Designing a minibinder against leucine-responsive regulatory protein

Target, leucine-responsive regulatory protein: MPQFDEFEVKILDILQRDGRKPVSEIAQEIGLSNTPCARRFEALQEAGVIKGFAARIGRRAVGLMVEVFVQVRLVSHSDDSPEKFIAAVQRMDEVSACWTMTGDYDFLLHVMVPSVDDLNAFVMHRLMRLSGVRDVHTQLVLQNIKGPGHVPLGHLRP

Starting binder: MKLSPEEREALRLAVLFAIMAIMELEPGQTLEIELGSPEARFLFGLRGDKDKEEVRRRLERALRLLEEDPEEFARRYAGKRVALR

Folding the sequences together gives this model.
């Protein structure tokens, strides 16, 4: 049940690759005049389909040389241990993303730090010290092949 | 087995992390450090209730081997799910 016409999908596709592209240039690229393109853009924002705009920062360029995925298993089934863990993680600048997971581990974290010394400090002095943290599994990222940031739109095409 | 420059650096970082972390693990805690690829997987399992100095020394020897002979390091450790005990 698609709620988007072909022009709206094209606007989303262009903007997720080039978020600073002016509406007039988008209109020209997709074959609309400026007014109907601007209306579609504004509607997508108002509906929350476009959630915002932000720069993408290259982690290596700002000195974040170590990138890891961290899985955490909590030992306690105490009433507030998961809530305390979540609250603590929200405050950790090193954690760029966190998800609850199915399987043997409870949480998956995406972490970026400048060095292995900083990784040790983060994992051993902060993460492992949180209440209920029993097992931690880390996987160092070797190479970024694709993404992040791409949202597939192909299911919206007829 | 050949290790790419990226794999060698990631392994170096993983072993260094393990060296630092083993001295700080508490009893009952585990830390696994994994670097994986389709052909080779390296797993370093650390437990807080083991002889930390012996484990640290083994890790330091492994780090020197990686620096001196990466192919021998890979032959010895790739595909092993061995906790360092």
């Amino acid at each position: 049940m698609p709620q988007f016409d072909e022009f709206e999908v094209k606007i989303l596709d262009i903007l997720q690759r080039d978020g600073r592209k002016p509406v007039s240039e988008i209109a020209q690229e997709i074959g609309l005049s400026n007014t109907p393109c601007a209306r579609r853009f504004e509607a997508l924002q108002e509906a929350g389909v476009i959630k915002g705009f932000a720069a993408r920062i290259g982690r290596r360029a700002v000195g974040l040389m170590v990138e890891v995925f961290v899985q955490v298993r909590l030992v306690s089934h105490s009433d507030d241990s998961p809530e305390k863990f979540i609250a603590a993680v929200q405050r950790m600048d090193e954690v760029s993303a966190c998800w609850t997971m199915t399987g043997d581990y409870d949480f998956l974290l995406h972490v970026m730090v400048p060095s292995v010394d900083d990784l040790n400090a983060f994992v051993m002095h902060r993460l492992m010290r949180l209440s209920g943290v029993r097992d931690v599994h880390t996987q160092l990222v070797l190479q970024n092949i694709k993404g992040p940031g791409h949202v597939p739109l192909g299911h919206l095409r007829p | 087995m050949k290790l790419s420059p990226e794999e060698r650096e990631a392994l170096r970082l993983a072993v260094l992390f393990a060296i630092m972390a083993i001295m700080e693990l508490e009893p009952g805690q585990t830390l696994e450090i994994e670097l994986g690829s389709p052909e080779a997987r390296f797993l370093f399992g650390l437990r807080g209730d083991k002889d930390k100095e012996e484990v640290r020394r083994r890790l330091e020897r492994a780090l020197r081997l990686l620096e001196e002979d990466p192919e021998e390091f890979a032959r010895r450790y790739a595909g092993k799910r061995v906790a360092l005990r």

All structures and binding effects described here are inferred by computation, not observed in experiments.

1. Claim: the F17->M mutant is a better binder than the starting design. Agree or disagree? Prediction: disagree; it binds worse. F17, in the binder's first helix, lies against target V116, L119, N120, V123 and T138. Methionine reaches only L119 and V123, so the flexible chain probably fills this largely nonpolar patch less well. The start remains the running best.

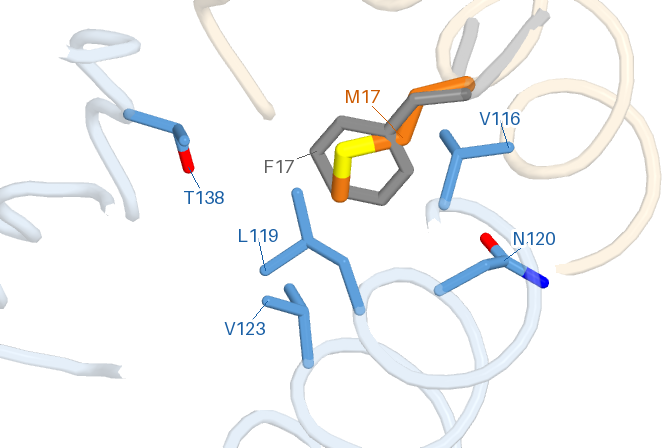
F17->M beside target V116, L119, N120, V123 and T138, with the old side chain gray, the new one orange and target residues blue. These views use one predicted model apiece and draw its polar contacts as dashes; a bond that most other predictions lack is treated as absent in the text.

2. Assume E32->S/G36->S is introduced. Is binding expected to drop? Prediction: no, it rises sharply. On the binder's first strand, S32 keeps the backbone hydrogen bonds to target V136 and T138 and a hydrogen bond to H137, but loses glutamate's packing against that histidine. Binder position 36 only grazes target L142, before and after. These contacts do not explain the gain, and neither replacement can be credited alone. Both are carried forward.

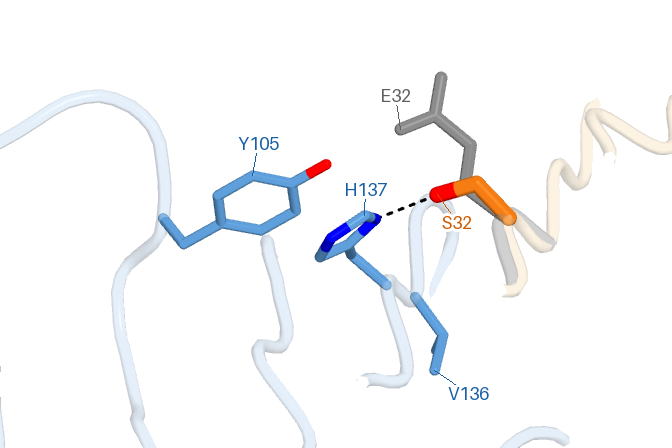
E32->S with target Y105, V136 and H137.

3. Is binding lost with A21->F? Prediction: yes, it declines steeply. A21, in the binder's first helix, sits against target M124. The mutant cannot be placed reliably on the target, so its contacts are unknown. A phenyl ring may simply be too large for a space that suits a methyl group. A21 stays.

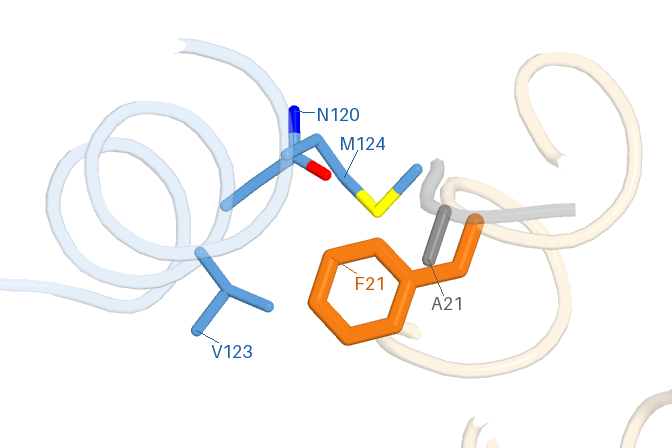
A21->F with target N120, V123 and M124.

4. Claim: the L35->V mutant binds better than the running best. Agree or disagree? Prediction: agree, it binds better. L35, on the binder's first strand, has no lasting target contact in the running best. Valine brushes target L140 and L142, and binder A14 now meets L140. Valine's branched side chain favors strands and may help settle this segment. V35 is kept.

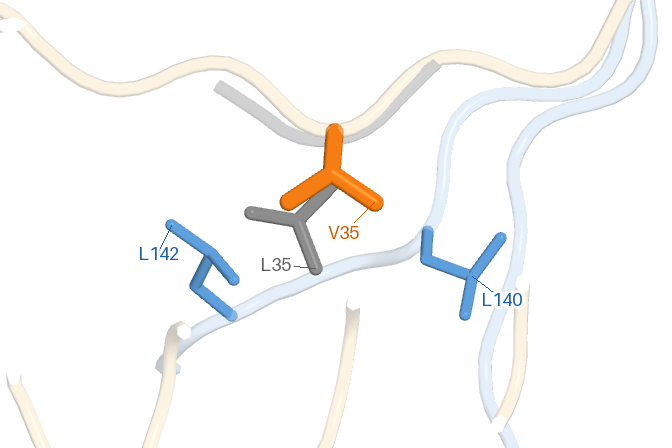
L35->V with target L140 and L142.

5. Assume A10->L is introduced. Is binding expected to drop? Prediction: no, it stays level. In the binder's first helix, leucine turns alanine's light touch on target L140 and L142 into fuller packing, but binder A14 loses its contact with L140. One nonpolar contact may just be replacing another. The running best is unchanged.

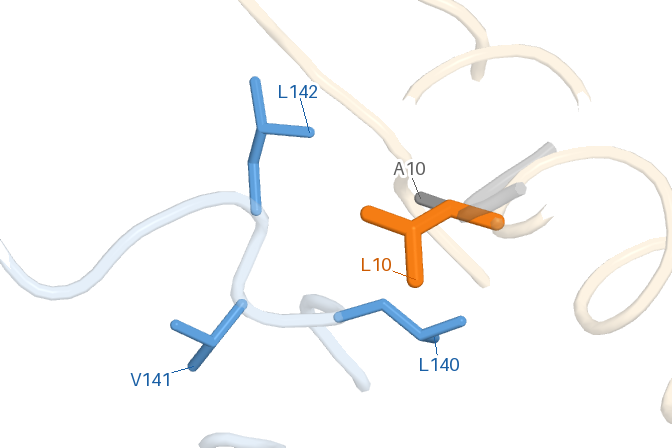
A10->L with target L140, V141 and L142.

6. Is binding lost with F17->P/L31->V/E34->L? Prediction: yes, it falls a long way. In the running best, F17 covers target L119, N120, V123 and T138, L31 rests on target M128 and V136, and E34 hydrogen-bonds to target H137. The mutant yields no dependable model of the complex. Proline may disrupt the helix, valine has less reach, and a leucine side chain cannot hydrogen-bond, but their effects cannot be separated. None is kept.

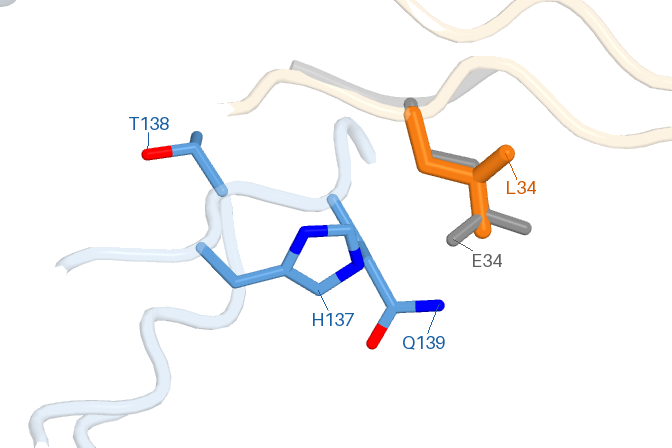
E34->L with target H137, T138 and Q139.

7. Claim: L13->I/K50->M/R85->Q improves on the running best. Agree or disagree? Prediction: agree, it binds better. In the binder's first helix, I13 keeps leucine's contacts with target V116 and L140 and adds V66. Binder V35 also settles against L140, while binder A14 loses it. The binder's loop positions 50 and 85 make no regular target contact in either form. A better nonpolar fit at 13 is plausible, though no mutant isolates it. All three are carried forward.

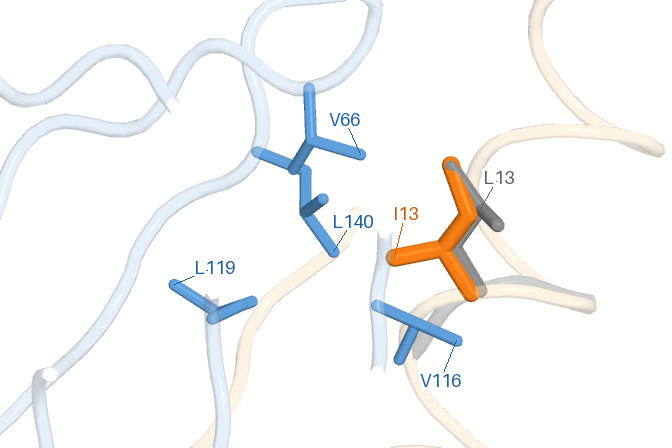
L13->I with target V66, V116, L119 and L140.

8. Assume R8->I is introduced. Is binding expected to drop? Prediction: no, it holds about level. Position 8 is in the binder's first helix, but neither residue engages the target, which is probably why removing the charge matters little. R8 stays.

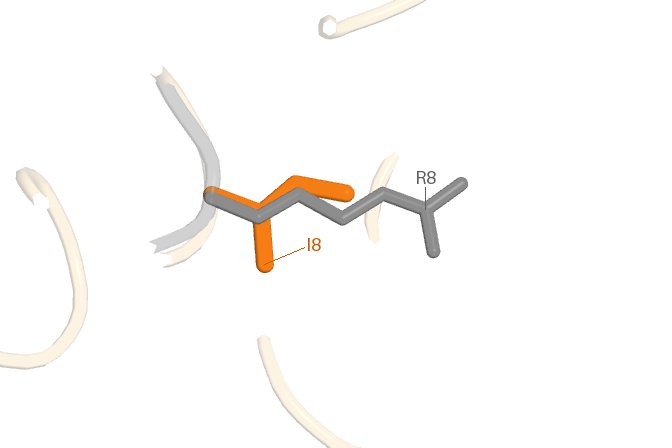
R8->I, with no target residue near enough to draw.

9. Is binding lost with L31->A/E34->K/S37->P? Prediction: yes, it declines greatly. All three lie on the binder's first strand. A31 loses target M128 and hardly reaches V136. K34 keeps the backbone pairing with target T138 and L140, but loses the hydrogen bond to H137 and the contact with Q139. P37, like serine, only skims target L142. Elsewhere, contacts shift both ways; target T138, for instance, meets binder I33 instead of F17. Lost packing, lost hydrogen bonding and a proline in a strand could each contribute. The running best stands.

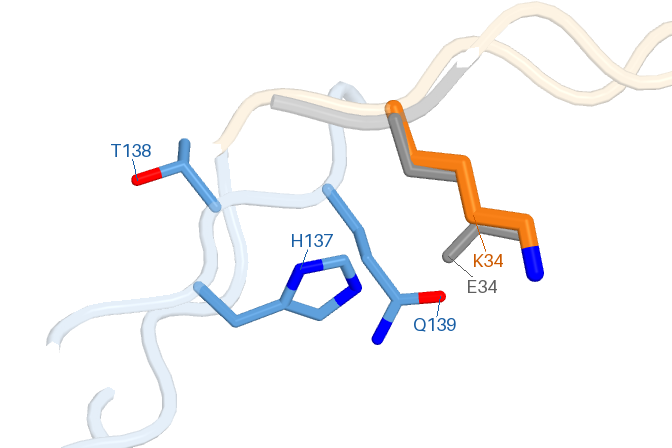
E34->K with target H137, T138 and Q139.

10. Claim: the E67->R mutant binds better than the running best. Agree or disagree? Prediction: disagree; it is about equal. The charge reverses in the binder's second helix, where neither side chain has a persistent target contact to gain or lose. E67 stays.

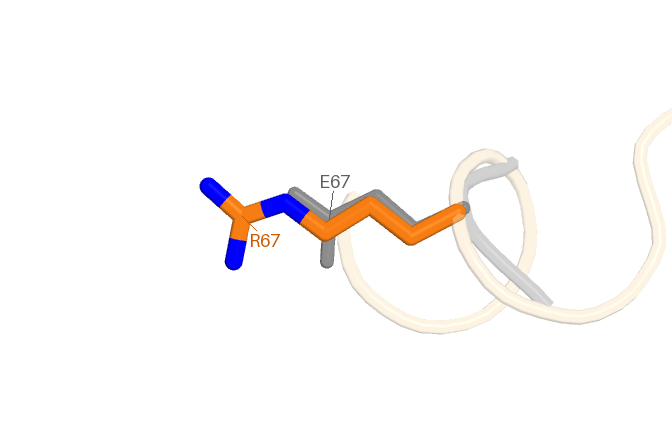
E67->R, with no target residue close enough to show.

11. Assume E7->V/E34->Y is introduced. Is binding expected to drop? Prediction: yes, it drops. Position 7, in the binder's first helix, only brushes target L142 either way. Binder Y34 keeps the backbone pairing and still lies against target H137 and Q139, but no longer hydrogen-bonds to H137. Binder F17 and V35 also lose their packing on target T138 and L140 respectively, although binder S32 gains a backbone hydrogen bond to T138. The missing bond to histidine is a possible cause, untested alone. Neither replacement is kept.

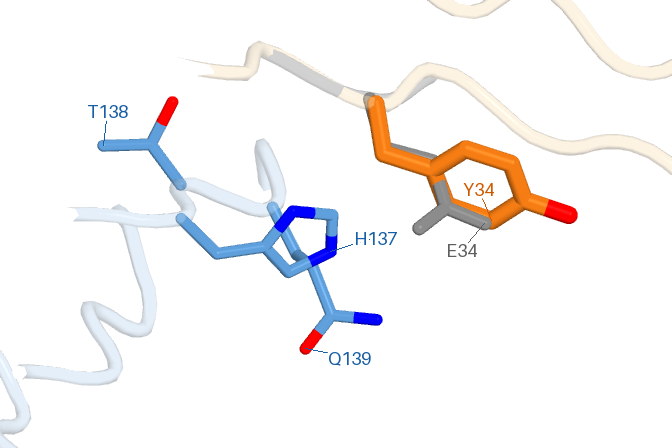
E34->Y with target H137, T138 and Q139.

12. Is binding lost with L43->V? Prediction: no, it is preserved. L43, on the binder's second strand, just reaches target H137, and the shorter valine does not. So faint a contact seems to add little. The running best keeps L43.

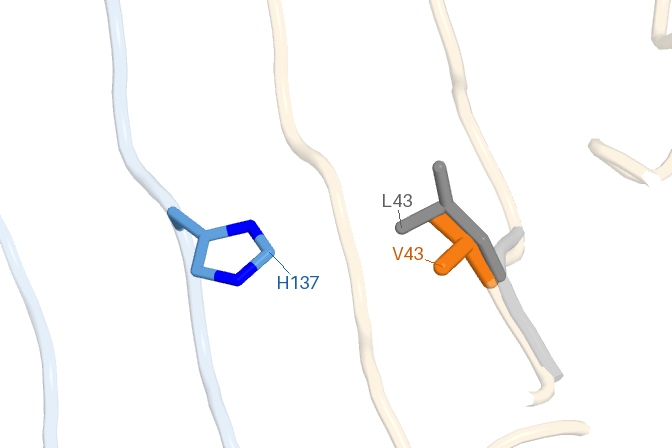
L43->V with target H137.

13. Claim: L16->E/F17->L/R81->N improves on the running best. Agree or disagree? Prediction: disagree; binding is about equal. In the binder's first helix, E16 still rests on target V116, while L17 keeps target L119 and N120 but gives up V123 and T138. Binder L31 now reaches V123, perhaps compensating for the smaller side chain. Binder E34 loses target Q139, and the binder's loop position 81 stays out of contact. None is carried forward.

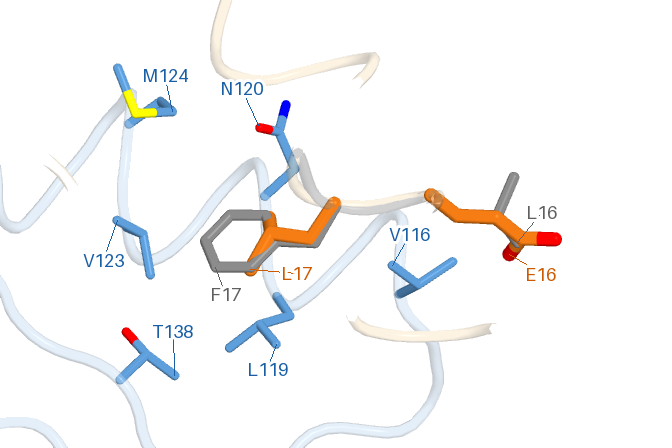
F17->L and L16->E with target V116, L119, N120, V123, M124 and T138.

14. Assume A21->R is introduced. Is binding expected to drop? Prediction: yes, it drops sharply. Arginine keeps alanine's contact with target M124 and adds packing and a hydrogen bond to N120. However, binder E24 loses its own bond to N120, and binder F17 and M20 lose target T138 and V116 respectively. New packing by binder L25 and I33 apparently cannot compensate. Together with A21->F, this suggests that bulk here crowds the helix. A21 stays.

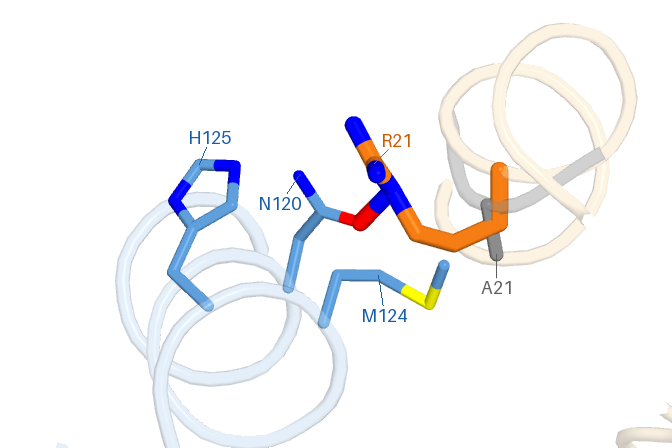
A21->R with target N120, M124 and H125.

15. Is binding lost with L16->E alone? Prediction: no, it is preserved. Both side chains lie against target V116. Glutamate's methylene groups may supply that contact while its charge points toward solvent. The running best keeps L16.

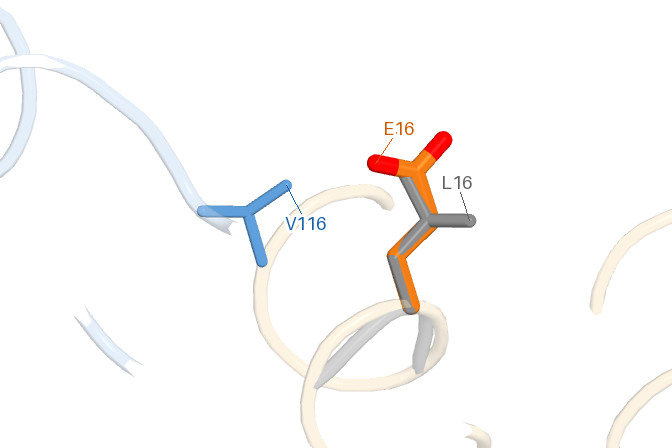
L16->E with target V116.

16. Claim: E24->K/S36->Y/S37->E binds better than the running best. Agree or disagree? Prediction: disagree; it binds worse. E24, in the binder's first helix, hydrogen-bonds to target N120 and H125 and lies against M124 and H125; lysine keeps only M124. On the binder's first strand, Y36 still only grazes target L142, and E37 loses that light touch. New polar contacts appear, including a salt bridge from binder E26 to target R129. Losing the bonds at 24 may outweigh them, though the other replacements could share responsibility. None is kept.

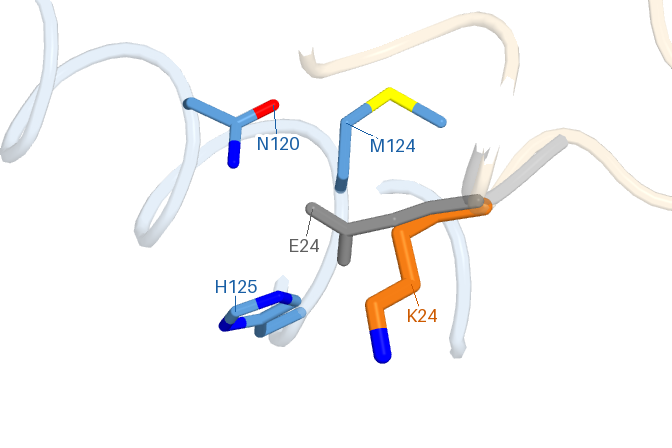
E24->K with target N120, M124 and H125.

The best design overall carries L13->I/E32->S/L35->V/G36->S/K50->M/R85->Q. It is predicted to bind far better than the start, with a confidently modelled interface.

Final binder: MKLSPEEREALRIAVLFAIMAIMELEPGQTLSIEVSSPEARFLFGLRGDMDKEEVRRRLERALRLLEEDPEEFARRYAGKRVALQ

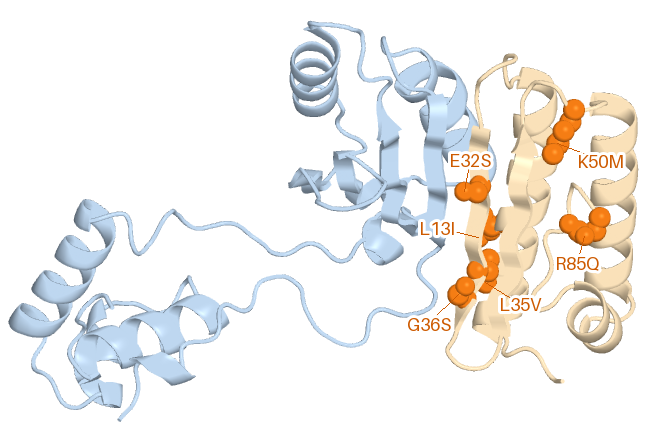
The final complex, with the target pale blue, the binder pale orange and side chains that differ from the start as orange spheres.

The predictions favor a binder that offers this target both a strand and a helix. On the strand, binder T30, S32 and E34 pair backbone to backbone with target R134, V136, T138 and L140. Favored side chains are leucine at 31 against target M128 and V136, glutamate at 34 to hydrogen-bond with target H137, and valine at 35 against target L140. Serines at 32 and 36 are favored as a pair.

On the helix, the predictions favor nonpolar residues at binder 13, 17 and 20, covering target V66, V116, L119 and V123. Phenylalanine suits 17, and leucine is tolerated in the one combination tried. Alanine suits binder 21 against target M124, and glutamate at 24 supplies hydrogen bonds to target N120 and H125. The replacements tried at binder 8, 10, 16, 43 and 67 make little predicted difference.

The predictions argue most directly against bulky side chains at binder 21 and methionine at 17. From combined replacements only, they also discourage proline in the binding helix or strand, shrinking L31, and giving up the side-chain hydrogen bonds of E24 or E34.